Biochemist: The target is a PIN domain-containing protein from Cyanophyceae, possibly one domain of a longer chain; PIN domains are typically ribonucleases. Target sequence: MIIVSDTTPLSELAKVGKLNLLHDIYGKIIIPQEVYHEVTTGNHPAVNLVQLADWIERRTISSSEKVSTLKTITNLGWGECAAMILAEELEADQLLIDDLEARRVALSRNLKITGTLGILLVAKQLGLITSVQEVLEALITQGKRINPRLYQEVLSTAQESL
The binder is a 73-residue minibinder, two helices joined by a short loop. Starting binder sequence: NDEEEALRVLLEFANKFTMLAQVIEETEENGGEPTEEEEREMRRLRRKIRKYLRIFQRIKRRMRRRERRRRHQ

Co-folded model of the target and the binder:
Amino acid sequence: MIIVSDTTPLSELAKVGKLNLLHDIYGKIIIPQEVYHEVTTGNHPAVNLVQLADWIERRTISSSEKVSTLKTITNLGWGECAAMILAEELEADQLLIDDLEARRVALSRNLKITGTLGILLVAKQLGLITSVQEVLEALITQGKRINPRLYQEVLSTAQESL
Amino acid sequence: NDEEEALRVLLEFANKFTMLAQVIEETEENGGEPTEEEEREMRRLRRKIRKYLRIFQRIKRRMRRRERRRRHQ
Repeated sequence: MIIVSDTTPLSELAKVGKLNLLHDIYGKIIIPQEVYHEVTTGNHPAVNLVQLADWIERRTISSSEKVSTLKTITNLGWGECAAMILAEELEADQLLIDDLEARRVALSRNLKITGTLGILLVAKQLGLITSVQEVLEALITQGKRINPRLYQEVLSTAQESL
Repeated sequence: NDEEEALRVLLEFANKFTMLAQVIEETEENGGEPTEEEEREMRRLRRKIRKYLRIFQRIKRRMRRRERRRRHQ
């Protein structure tokens, strides 16, 4: 299984001490050098956990002109564009990406995508976490915005009381 | 293998679910209401996710039992 990730799923999970969920579910994650740079130059101490994770593989994109072109025609960040182009080059089974506009662009390019909240639902059922709500609250405390409908739907699907 | 396929399908439904919820929230923020079709699709996706969660959990339980028996042999 070939899994490529954008910055946001890595940094958010690292900030709440849950980066290892990706290791436990997927085994290995592949990121473009642009995403590695974005994650590891942040100020939060937990982002250094990506640096220490030997199961996160860095890759250089062969088609750097495609990244620049995608950046020019969209309103996306460099990490998001790089992750999409790398996922295309590797024929990735999943692209981990959270931003709604980035997910729309990825789907229009025939990429299969997964977000942080879907990962939490799977982690609960694998017994890797005991409460999706607890992790969501930790993410909110770290500054993540989660719309109220999505919050409720995720918890209802996880069969957790509000 | 069966575990990897079940995981892939589960994550695919979870993605469709979170996307549709975000689209509906965007509609509601602009003063609209979700269509009956969108509400039906949300219920369908929730049922599919729950179904595949149970399938995946059964696979993991069988694998953990086989590992325990192997250790005691």
Where on the target are we looking?

Structural biologist: At a mostly helical surface. Its greasy part includes the target's Leu100, Leu107, Leu117, Leu121, Val122, Leu126 and Leu150. Around that lie charged and polar residues: Arg103, Arg104, Arg149, Glu153, Gln125 and Thr157. Loops add Met1, Asp93, Ile113, Thr114 and Asn147. Every structure and every outcome here is computed; nobody has measured binding, so "stronger" and "weaker" describe predictions.

Biochemist: The starting design is the first incumbent. The first mutant changes leucine 53 to tryptophan, in the binder's second helix. What does Leu53 touch?

Structural biologist: We can't say, because the model doesn't place the starting design reliably on the target. With tryptophan, the modelled interaction is essentially unchanged, and the placement is still unreliable. There are no contacts from which to draw a reason. The incumbent stays.

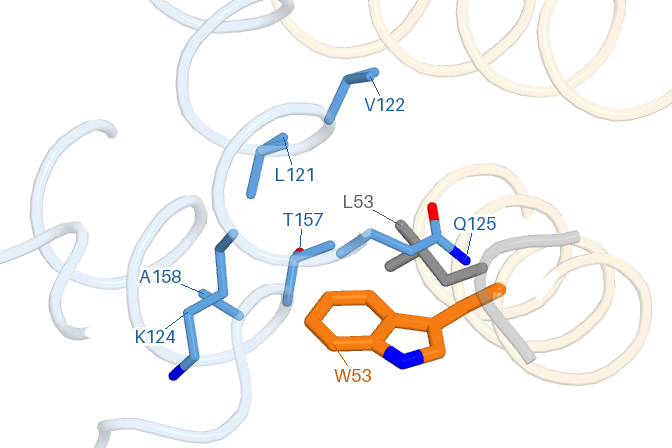
Close-up of leucine 53 to tryptophan, with the old side chain in gray, the new one in orange and the target's Leu121, Val122, Lys124, Gln125, Thr157 and Ala158 in blue. In every panel, a dashed line is a polar contact in that particular model; a bond that most other predictions lack is treated as absent in the text.

Biochemist: Next, glutamate 25 to alanine, late in the first helix. This swaps a long, charged side chain for a very small one.

Structural biologist: Glu25 has no dependable contacts either, for the same reason. The modelled interaction gets much stronger with this edit, and the binder now has a trustworthy placement. Ala25 sits against the target's Asn147 and Arg149. A likely reason is that a small side chain lets the helix lie close here. This mutant becomes the incumbent.

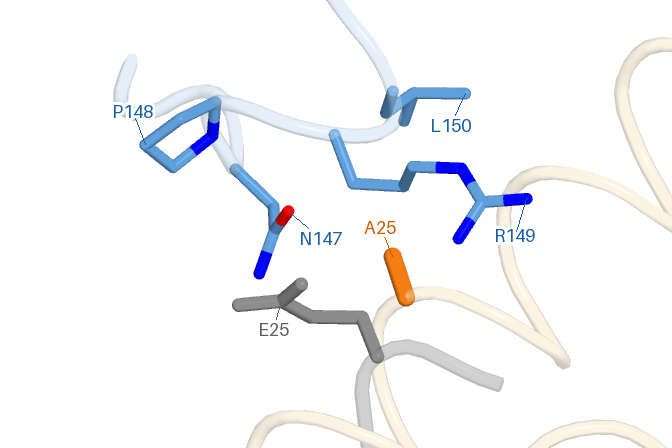
Close-up of glutamate 25 to alanine, with the target's Asn147, Pro148, Arg149 and Leu150.

Biochemist: With Ala25 in place, phenylalanine 17 to tyrosine adds one hydroxyl in the middle of the first helix. What does Phe17 do?

Structural biologist: It lies against the target's Leu121, Glu153 and Thr157. The modelled interaction gets weaker with tyrosine, even though Tyr17 gains hydrogen bonds with Glu153 and Thr157. It loses Leu121, and nearby binder residues Asn15, Met19 and Arg46 each lose a contact. Probably the polar hydroxyl suits this partly greasy spot less well than a plain ring. The incumbent stays.

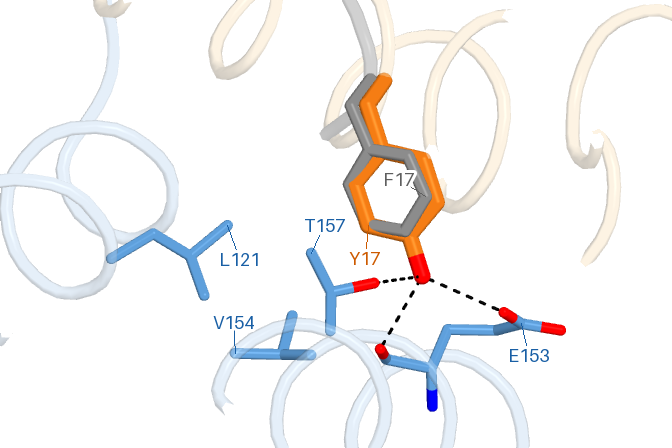
Close-up of phenylalanine 17 to tyrosine, with the target's Leu121, Glu153, Val154 and Thr157.

Biochemist: Alanine 21 to tryptophan, one turn further along that helix. Does the small residue leave room to fill?

Structural biologist: Ala21 only grazes the target's Leu150 and Glu153. Put tryptophan there and the modelled interaction gets much weaker. Trp21 does press on Arg149 and Glu153, but Phe17 loses Leu121, Met42 loses Glu153 and Arg46 loses Thr157. The bulk of the new ring probably pushes the helices out of their fit. The incumbent is kept.

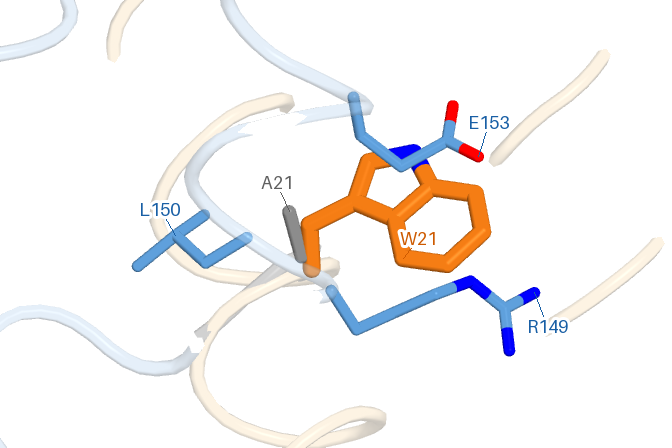
Close-up of alanine 21 to tryptophan, with the target's Arg149, Leu150 and Glu153.

Biochemist: Now a double mutant in the first helix: threonine 18 to methionine with alanine 25 to glutamine. Both side chains grow.

Structural biologist: Thr18 rests on the target's Leu117, and Ala25 on Asn147 and Arg149. Together the edits make the modelled interaction much weaker, and the reliable placement is lost, so there are no new contacts to read. Extra size at one or both positions may be the trouble, but the pair can't be separated. Ala25 and Thr18 remain in the incumbent.

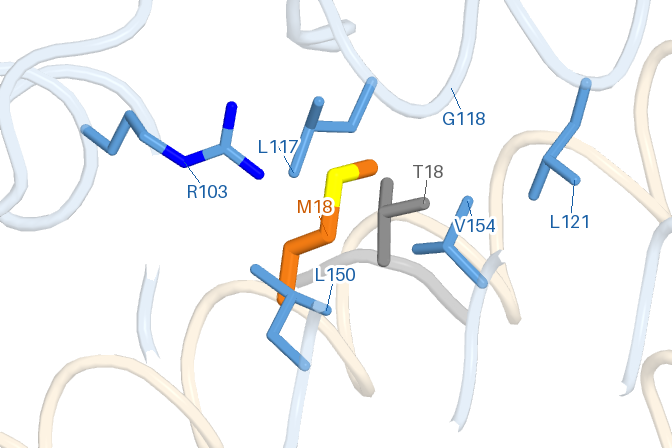
Close-up of threonine 18 to methionine, with the target's Arg103, Leu117, Gly118, Leu121, Leu150 and Val154.

Biochemist: Another pair: asparagine 15 to glycine in the first helix, and methionine 42 to leucine in the second. Doesn't Asn15 have hydrogen bonds to lose?

Structural biologist: It does. Its side chain bonds to the backbone of the target's Ile113 and to Thr114, while Met42 lies against Glu153. Even so, the modelled interaction gets stronger. Gly15 keeps only glancing contact with Arg103, Ile113 and Thr114, and Leu42 still meets Glu153. Elsewhere, binder Met19 gains Arg104 and Ile24 gains Arg149. The contacts don't show which edit helps, or why. Both are carried forward in a new incumbent.

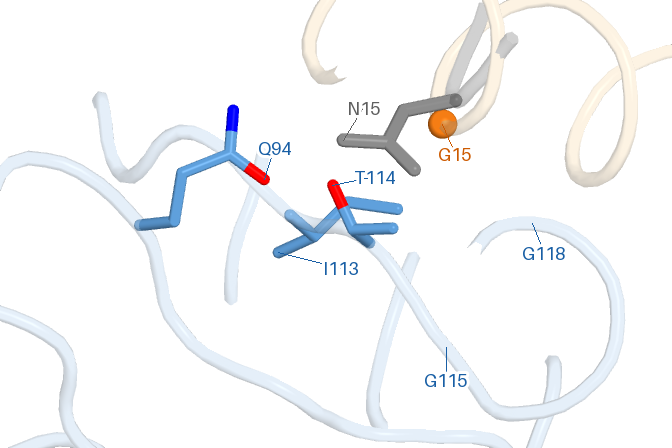
Close-up of asparagine 15 to glycine, with the target's Gln94, Ile113, Thr114, Gly115 and Gly118.

Biochemist: On that background, alanine 21 to histidine is paired with isoleucine 49 to valine, which trims a second-helix residue.

Structural biologist: Ala21 brushes the target's Leu150 and Glu153, and Ile49 packs against Thr157. The modelled interaction gets weaker with the pair. His21 reaches Arg149, Leu150 and Glu153, while Val49 has only light contact with Leu121 and Thr157. Binder Arg8 and Leu11 also let go of Met1. Too much bulk at 21, too little at 49, or both would fit, but the blame can't be assigned. The incumbent holds.

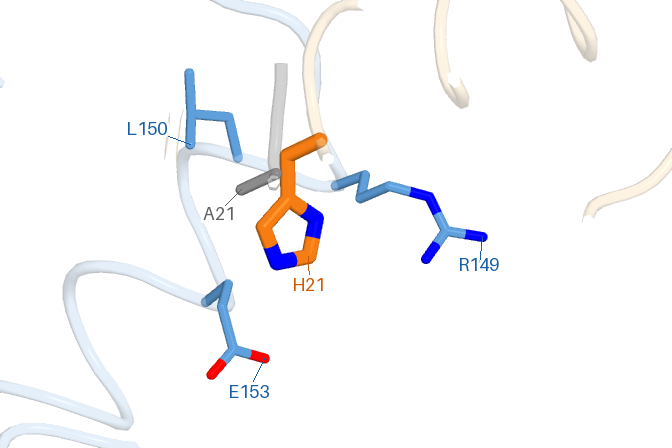
Close-up of alanine 21 to histidine, with the target's Arg149, Leu150 and Glu153.

Biochemist: What about going the other way at that second position, isoleucine 49 to phenylalanine, by itself?

Structural biologist: Ile49 touches only the target's Thr157. As phenylalanine, it makes the modelled interaction stronger. Phe49 covers Leu121 and Gln125 as well as Thr157, and binder Arg8 picks up Asp93. The larger, greasy ring probably fills space that isoleucine leaves open. The incumbent now carries Phe49.

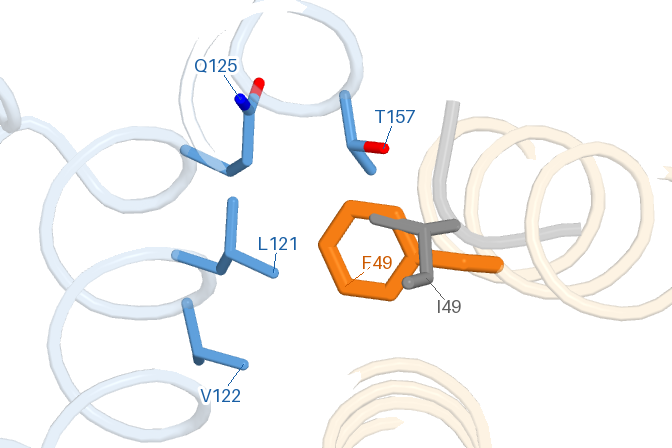
Close-up of isoleucine 49 to phenylalanine, with the target's Leu121, Val122, Gln125 and Thr157.

Biochemist: Further along the second helix, glutamine 57 to leucine exchanges a polar side chain for a greasy one.

Structural biologist: Gln57 makes only slight contact with the target's Gln125. The modelled interaction stays about the same, and Leu57 touches Gln125 just as lightly. A residue with so little contact probably has little influence, whatever its polarity. The incumbent stands.

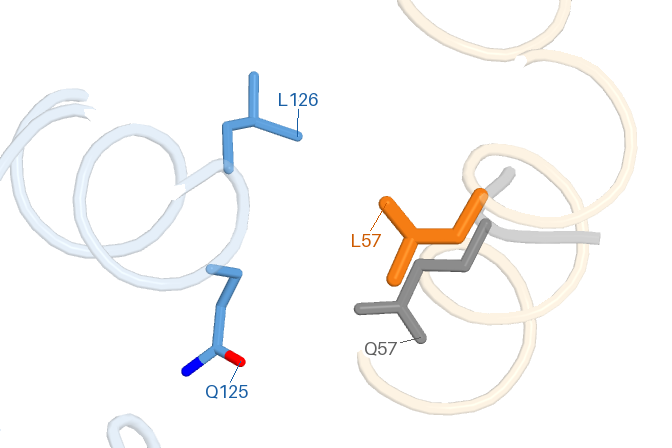
Close-up of glutamine 57 to leucine, with the target's Gln125 and Leu126.

Biochemist: Glutamate 4 to tryptophan, near the start of the first helix, comes with alanine 21 to lysine. Lysine could pair with the target's Glu153.

Structural biologist: Glu4 packs on the target's Met1, and its side chain hydrogen-bonds to Met1's backbone; Ala21 packs on Glu153. The modelled interaction gets much weaker. Lys21 does form the salt bridge with Glu153, and Trp4 covers Met1 and Asp93. But binder Leu7, Arg8 and Leu11 all lose Met1. The bulk of the new side chains may disturb the helix, though neither edit can be blamed alone. The incumbent is unchanged.

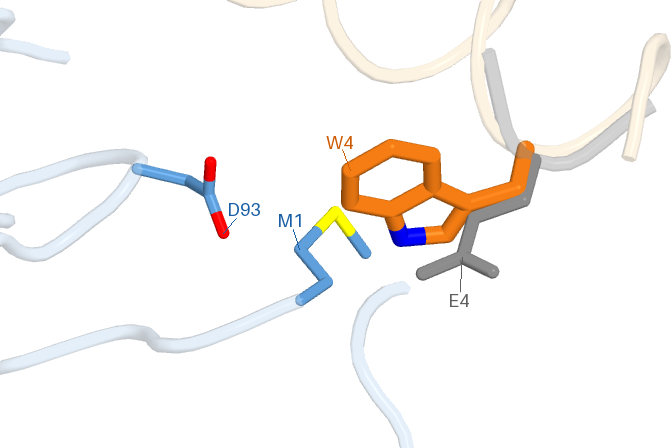
Close-up of glutamate 4 to tryptophan, with the target's Met1 and Asp93.

Biochemist: A gentler edit at that first position: glutamate 4 to aspartate, with the same charge on a shorter side chain.

Structural biologist: The incumbent's Glu4 has its packing and hydrogen bond at Met1. With aspartate, the modelled interaction barely moves, though Asp4 keeps no lasting contact with the target. The shorter side chain probably can't reach, and the prediction seems not to depend on that contact. Glu4 stays.

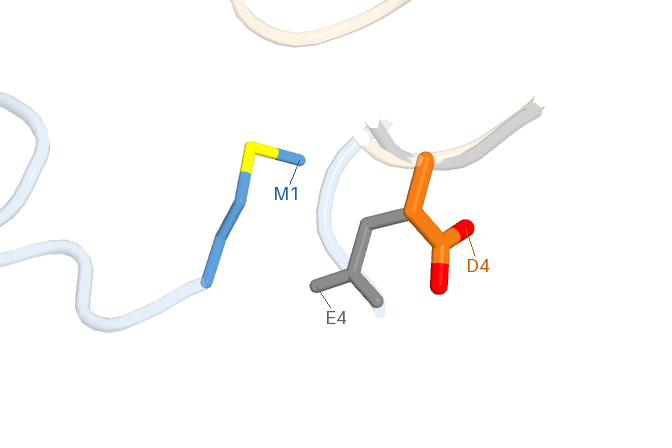
Close-up of glutamate 4 to aspartate, with the target's Met1.

Biochemist: Then glutamate 4 to valine, which removes the charge, together with leucine 53 to isoleucine.

Structural biologist: Besides Glu4 at Met1, this involves Leu53, which packs on the target's Gln125. The modelled interaction is again about level. Val4 just grazes Met1, and Ile53 keeps Gln125. Phe49 gains Val122 while Arg8 loses Asp93. Leucine and isoleucine are similar in size and greasiness, which probably explains the steady contact at 53. The incumbent remains.

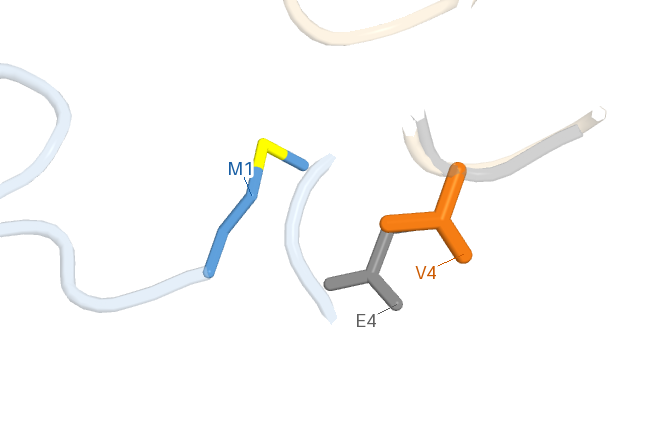
Close-up of glutamate 4 to valine, with the target's Met1.

Biochemist: Phenylalanine 56 to tyrosine puts a hydroxyl on another ring, this time in the second helix.

Structural biologist: Phe56 packs on the target's Leu126, and so does Tyr56. There is no real change in the modelled interaction, although binder Met19 loses Arg104. Either aromatic ring seems to serve here, probably because both offer a similar flat, greasy face. The incumbent keeps Phe56.

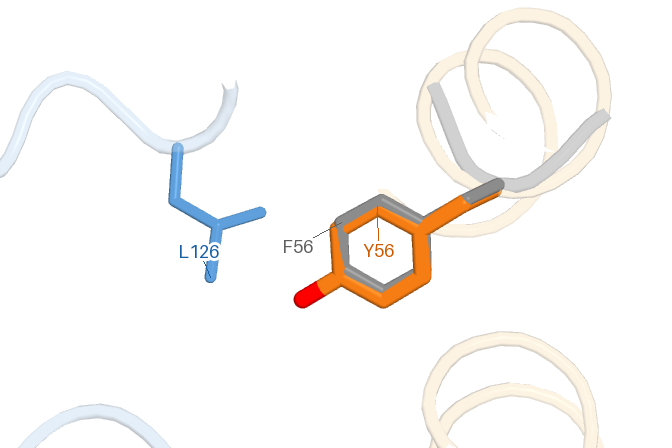
Close-up of phenylalanine 56 to tyrosine, with the target's Leu126.

Biochemist: Glutamine 22 to glutamate, in the first helix, adds a negative charge at almost constant size. Is there a positive partner?

Structural biologist: Yes, the target's Arg103. Gln22 hydrogen-bonds to it and to the backbone of Asp98, and packs on Leu100 and Leu150. For the glutamate mutant, the modelled interaction comes out about equal. Glu22 forms a salt bridge with Arg103 and keeps both leucines, but loses the Asp98 bond. Gain and loss may offset each other. The incumbent is retained.

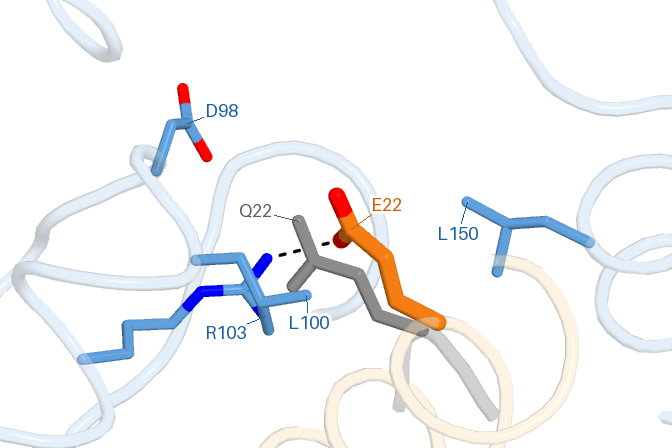
Close-up of glutamine 22 to glutamate, with the target's Asp98, Leu100, Arg103 and Leu150.

Biochemist: Two arginines go at once: arginine 8 to phenylalanine in the first helix, and arginine 46 to serine in the second.

Structural biologist: Arg8 lies over the target's Met1 and Asp93. Arg46 has a salt bridge with Glu153 and both packs on and hydrogen-bonds to Thr157. Surprisingly, the modelled interaction hardly shifts. Phe8 still covers Met1 and Asp93; Ser46 keeps only the Thr157 hydrogen bond, probably because it is so short. Glu4, Leu7 and Leu11 lose contacts at Met1, while Phe49 gains Val122. The contacts don't explain the even result. The incumbent stays put.

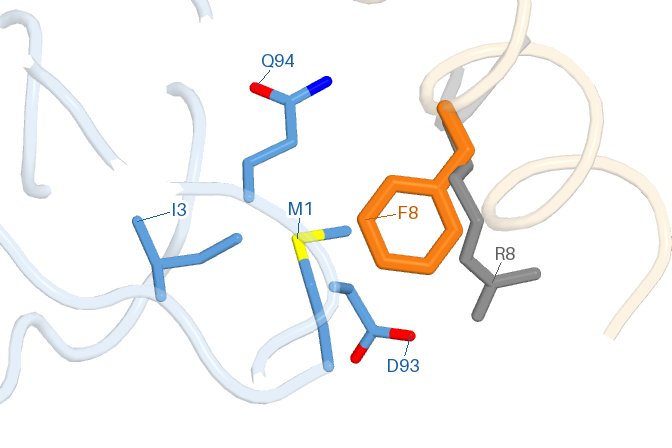
Close-up of arginine 8 to phenylalanine, with the target's Met1, Ile3, Asp93 and Gln94.

Biochemist: Leucine 10 to phenylalanine and glutamate 12 to asparagine, both in the first helix.

Structural biologist: Leu10 packs on the target's Val122, and Glu12 on Lys112. The modelled interaction gets weaker with both changed. Phe10 reaches Val122 and Gln125, while Asn12 gives up Lys112 for a hydrogen bond with Gln94. Losing a negative charge beside a lysine may cost something, but the larger ring at 10 could equally be at fault. Both edits are dropped.

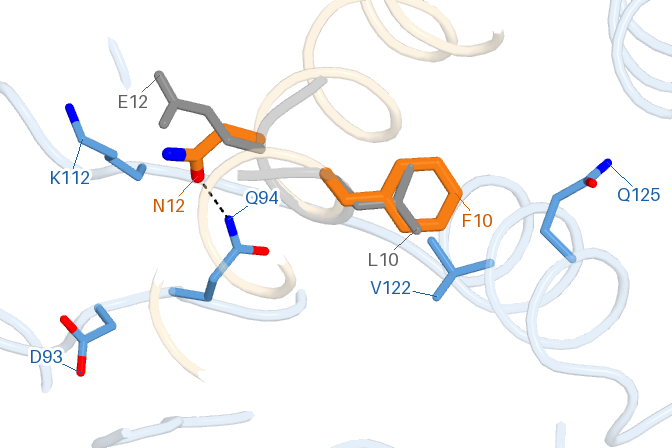
Close-up of leucine 10 to phenylalanine and glutamate 12 to asparagine, with the target's Asp93, Gln94, Lys112, Val122 and Gln125.

Biochemist: Towards the end of the first helix, glutamate 26 to asparagine is combined with glutamate 29 to tyrosine.

Structural biologist: Glu26 packs on the target's Leu100, and Glu29 hydrogen-bonds to Asn147. The modelled interaction holds about steady. Asn26 keeps Leu100, Tyr29 merely skims Asn147, and Arg46 loses its hydrogen bond with Thr157. Neither glutamate's charge appears essential in this pair. The incumbent continues.

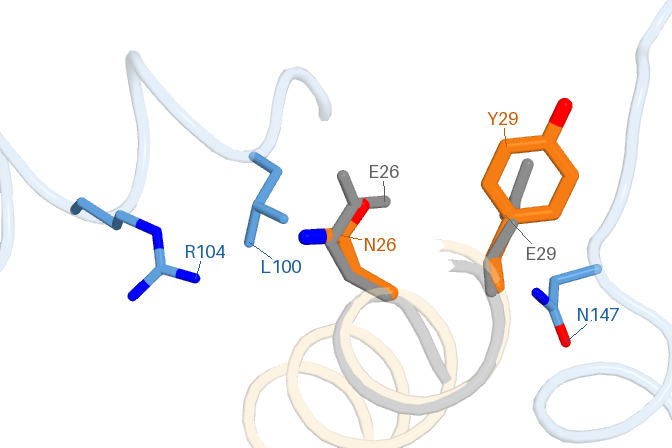
Close-up of glutamate 26 to asparagine and glutamate 29 to tyrosine, with the target's Leu100, Arg104 and Asn147.

Biochemist: Since Glu26 faces a leucine, does glutamate 26 to isoleucine do more?

Structural biologist: Glu26's contact is with the target's Leu100, and Ile26 keeps it. The modelled interaction is much as before. Binder Leu7 gains Ile25, but Leu11 loses Met1 and Gln22 loses its bond to the Asp98 backbone. Greasier chemistry at 26 probably adds little because the contact itself doesn't grow. The incumbent is not replaced.

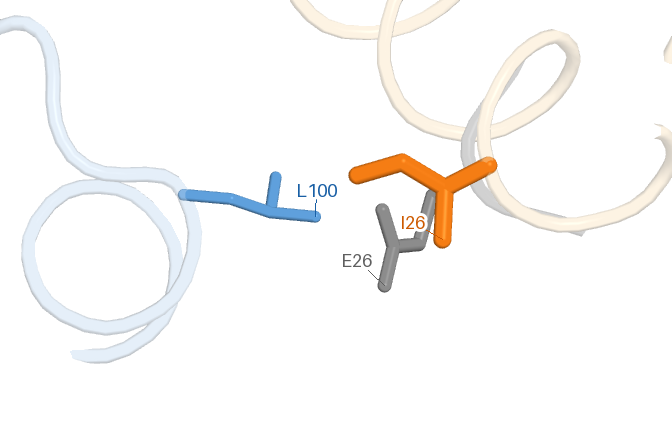
Close-up of glutamate 26 to isoleucine, with the target's Leu100.

Biochemist: Alanine 21 to methionine and glutamine 22 to tyrosine: two larger neighbours in the first helix.

Structural biologist: Ala21 packs on the target's Glu153. Gln22 has its hydrogen bonds with Arg103 and the Asp98 backbone, plus Leu100 and Leu150. The modelled interaction gets weaker. Met21 spreads over Leu150, Glu153 and Val154, and Tyr22 packs on Arg103, Leu117 and Leu150 without those hydrogen bonds. Leu10, Leu11 and Ala14 each lose a contact elsewhere. Added bulk may shift the helix, but the two edits can't be separated.

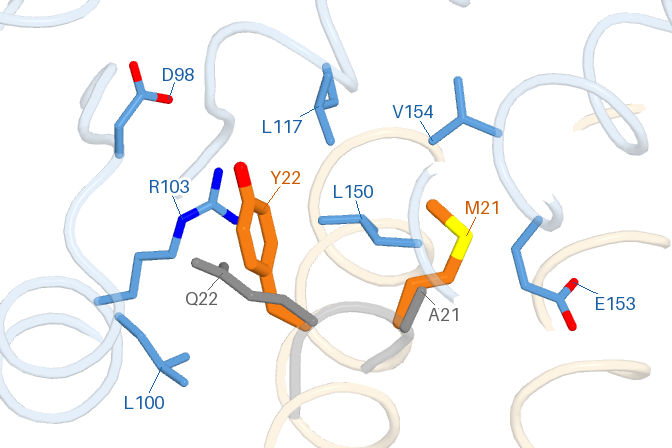
Close-up of glutamine 22 to tyrosine and alanine 21 to methionine, with the target's Asp98, Leu100, Arg103, Leu117, Leu150, Glu153 and Val154.

Biochemist: So which design finishes as the overall best?

Structural biologist: The incumbent with Gly15, Ala25, Leu42 and Phe49. Its modelled interaction is much stronger than the starting design's, and its placement is reliable. Final binder sequence: NDEEEALRVLLEFAGKFTMLAQVIAETEENGGEPTEEEERELRRLRRKFRKYLRIFQRIKRRMRRRERRRRHQ

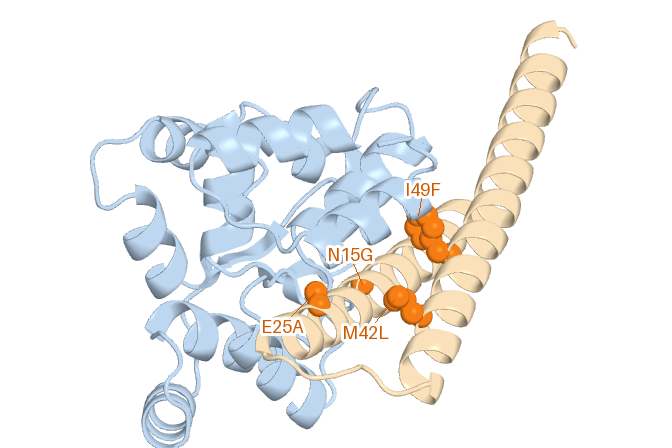
The whole final complex, with the target in pale blue, the binder in pale orange and the side chains that differ from the start as orange spheres.

Biochemist: What does this target want from a binder?

Structural biologist: The predictions favor a first helix that lies close to the target, with small residues where it passes Asn147, Arg149 and Glu153. Alanine at 25 gives the largest gain. Alanine at 21 is also favored: tryptophan alone is much weaker, and histidine, lysine and methionine each appear in weaker pairs. A salt bridge to Glu153 doesn't rescue the lysine pair.

Greasy side chains belong over the greasy patches. Phenylalanine at 17 is preferred to tyrosine, and phenylalanine at 49 to isoleucine, where it covers Leu121, Gln125 and Thr157. At 56, next to Leu126, either phenylalanine or tyrosine will do. Leu11 and Met19 make many contacts in the final model, but neither is tested.

Biochemist: And the polar positions?

Structural biologist: Glutamine or glutamate suits 22, near Arg103. Positions 4, 26 and 57 tolerate several side chains, so they look like poor places to seek large gains; tryptophan at 4 is in doubt, having been tried only beside Lys21. Gly15 and Leu42 are favored as a pair, with the credit unassigned. Keeping Thr18, Leu10 and Glu12 is the cautious choice, since their replacements were tried only in weaker pairs.

What to avoid, on these predictions, is bulk against the close-lying helix, and trusting a new contact for its own sake. Several mutants gain a hydrogen bond, a salt bridge or a wider footprint and still come out weaker, often while neighbouring residues lose their hold.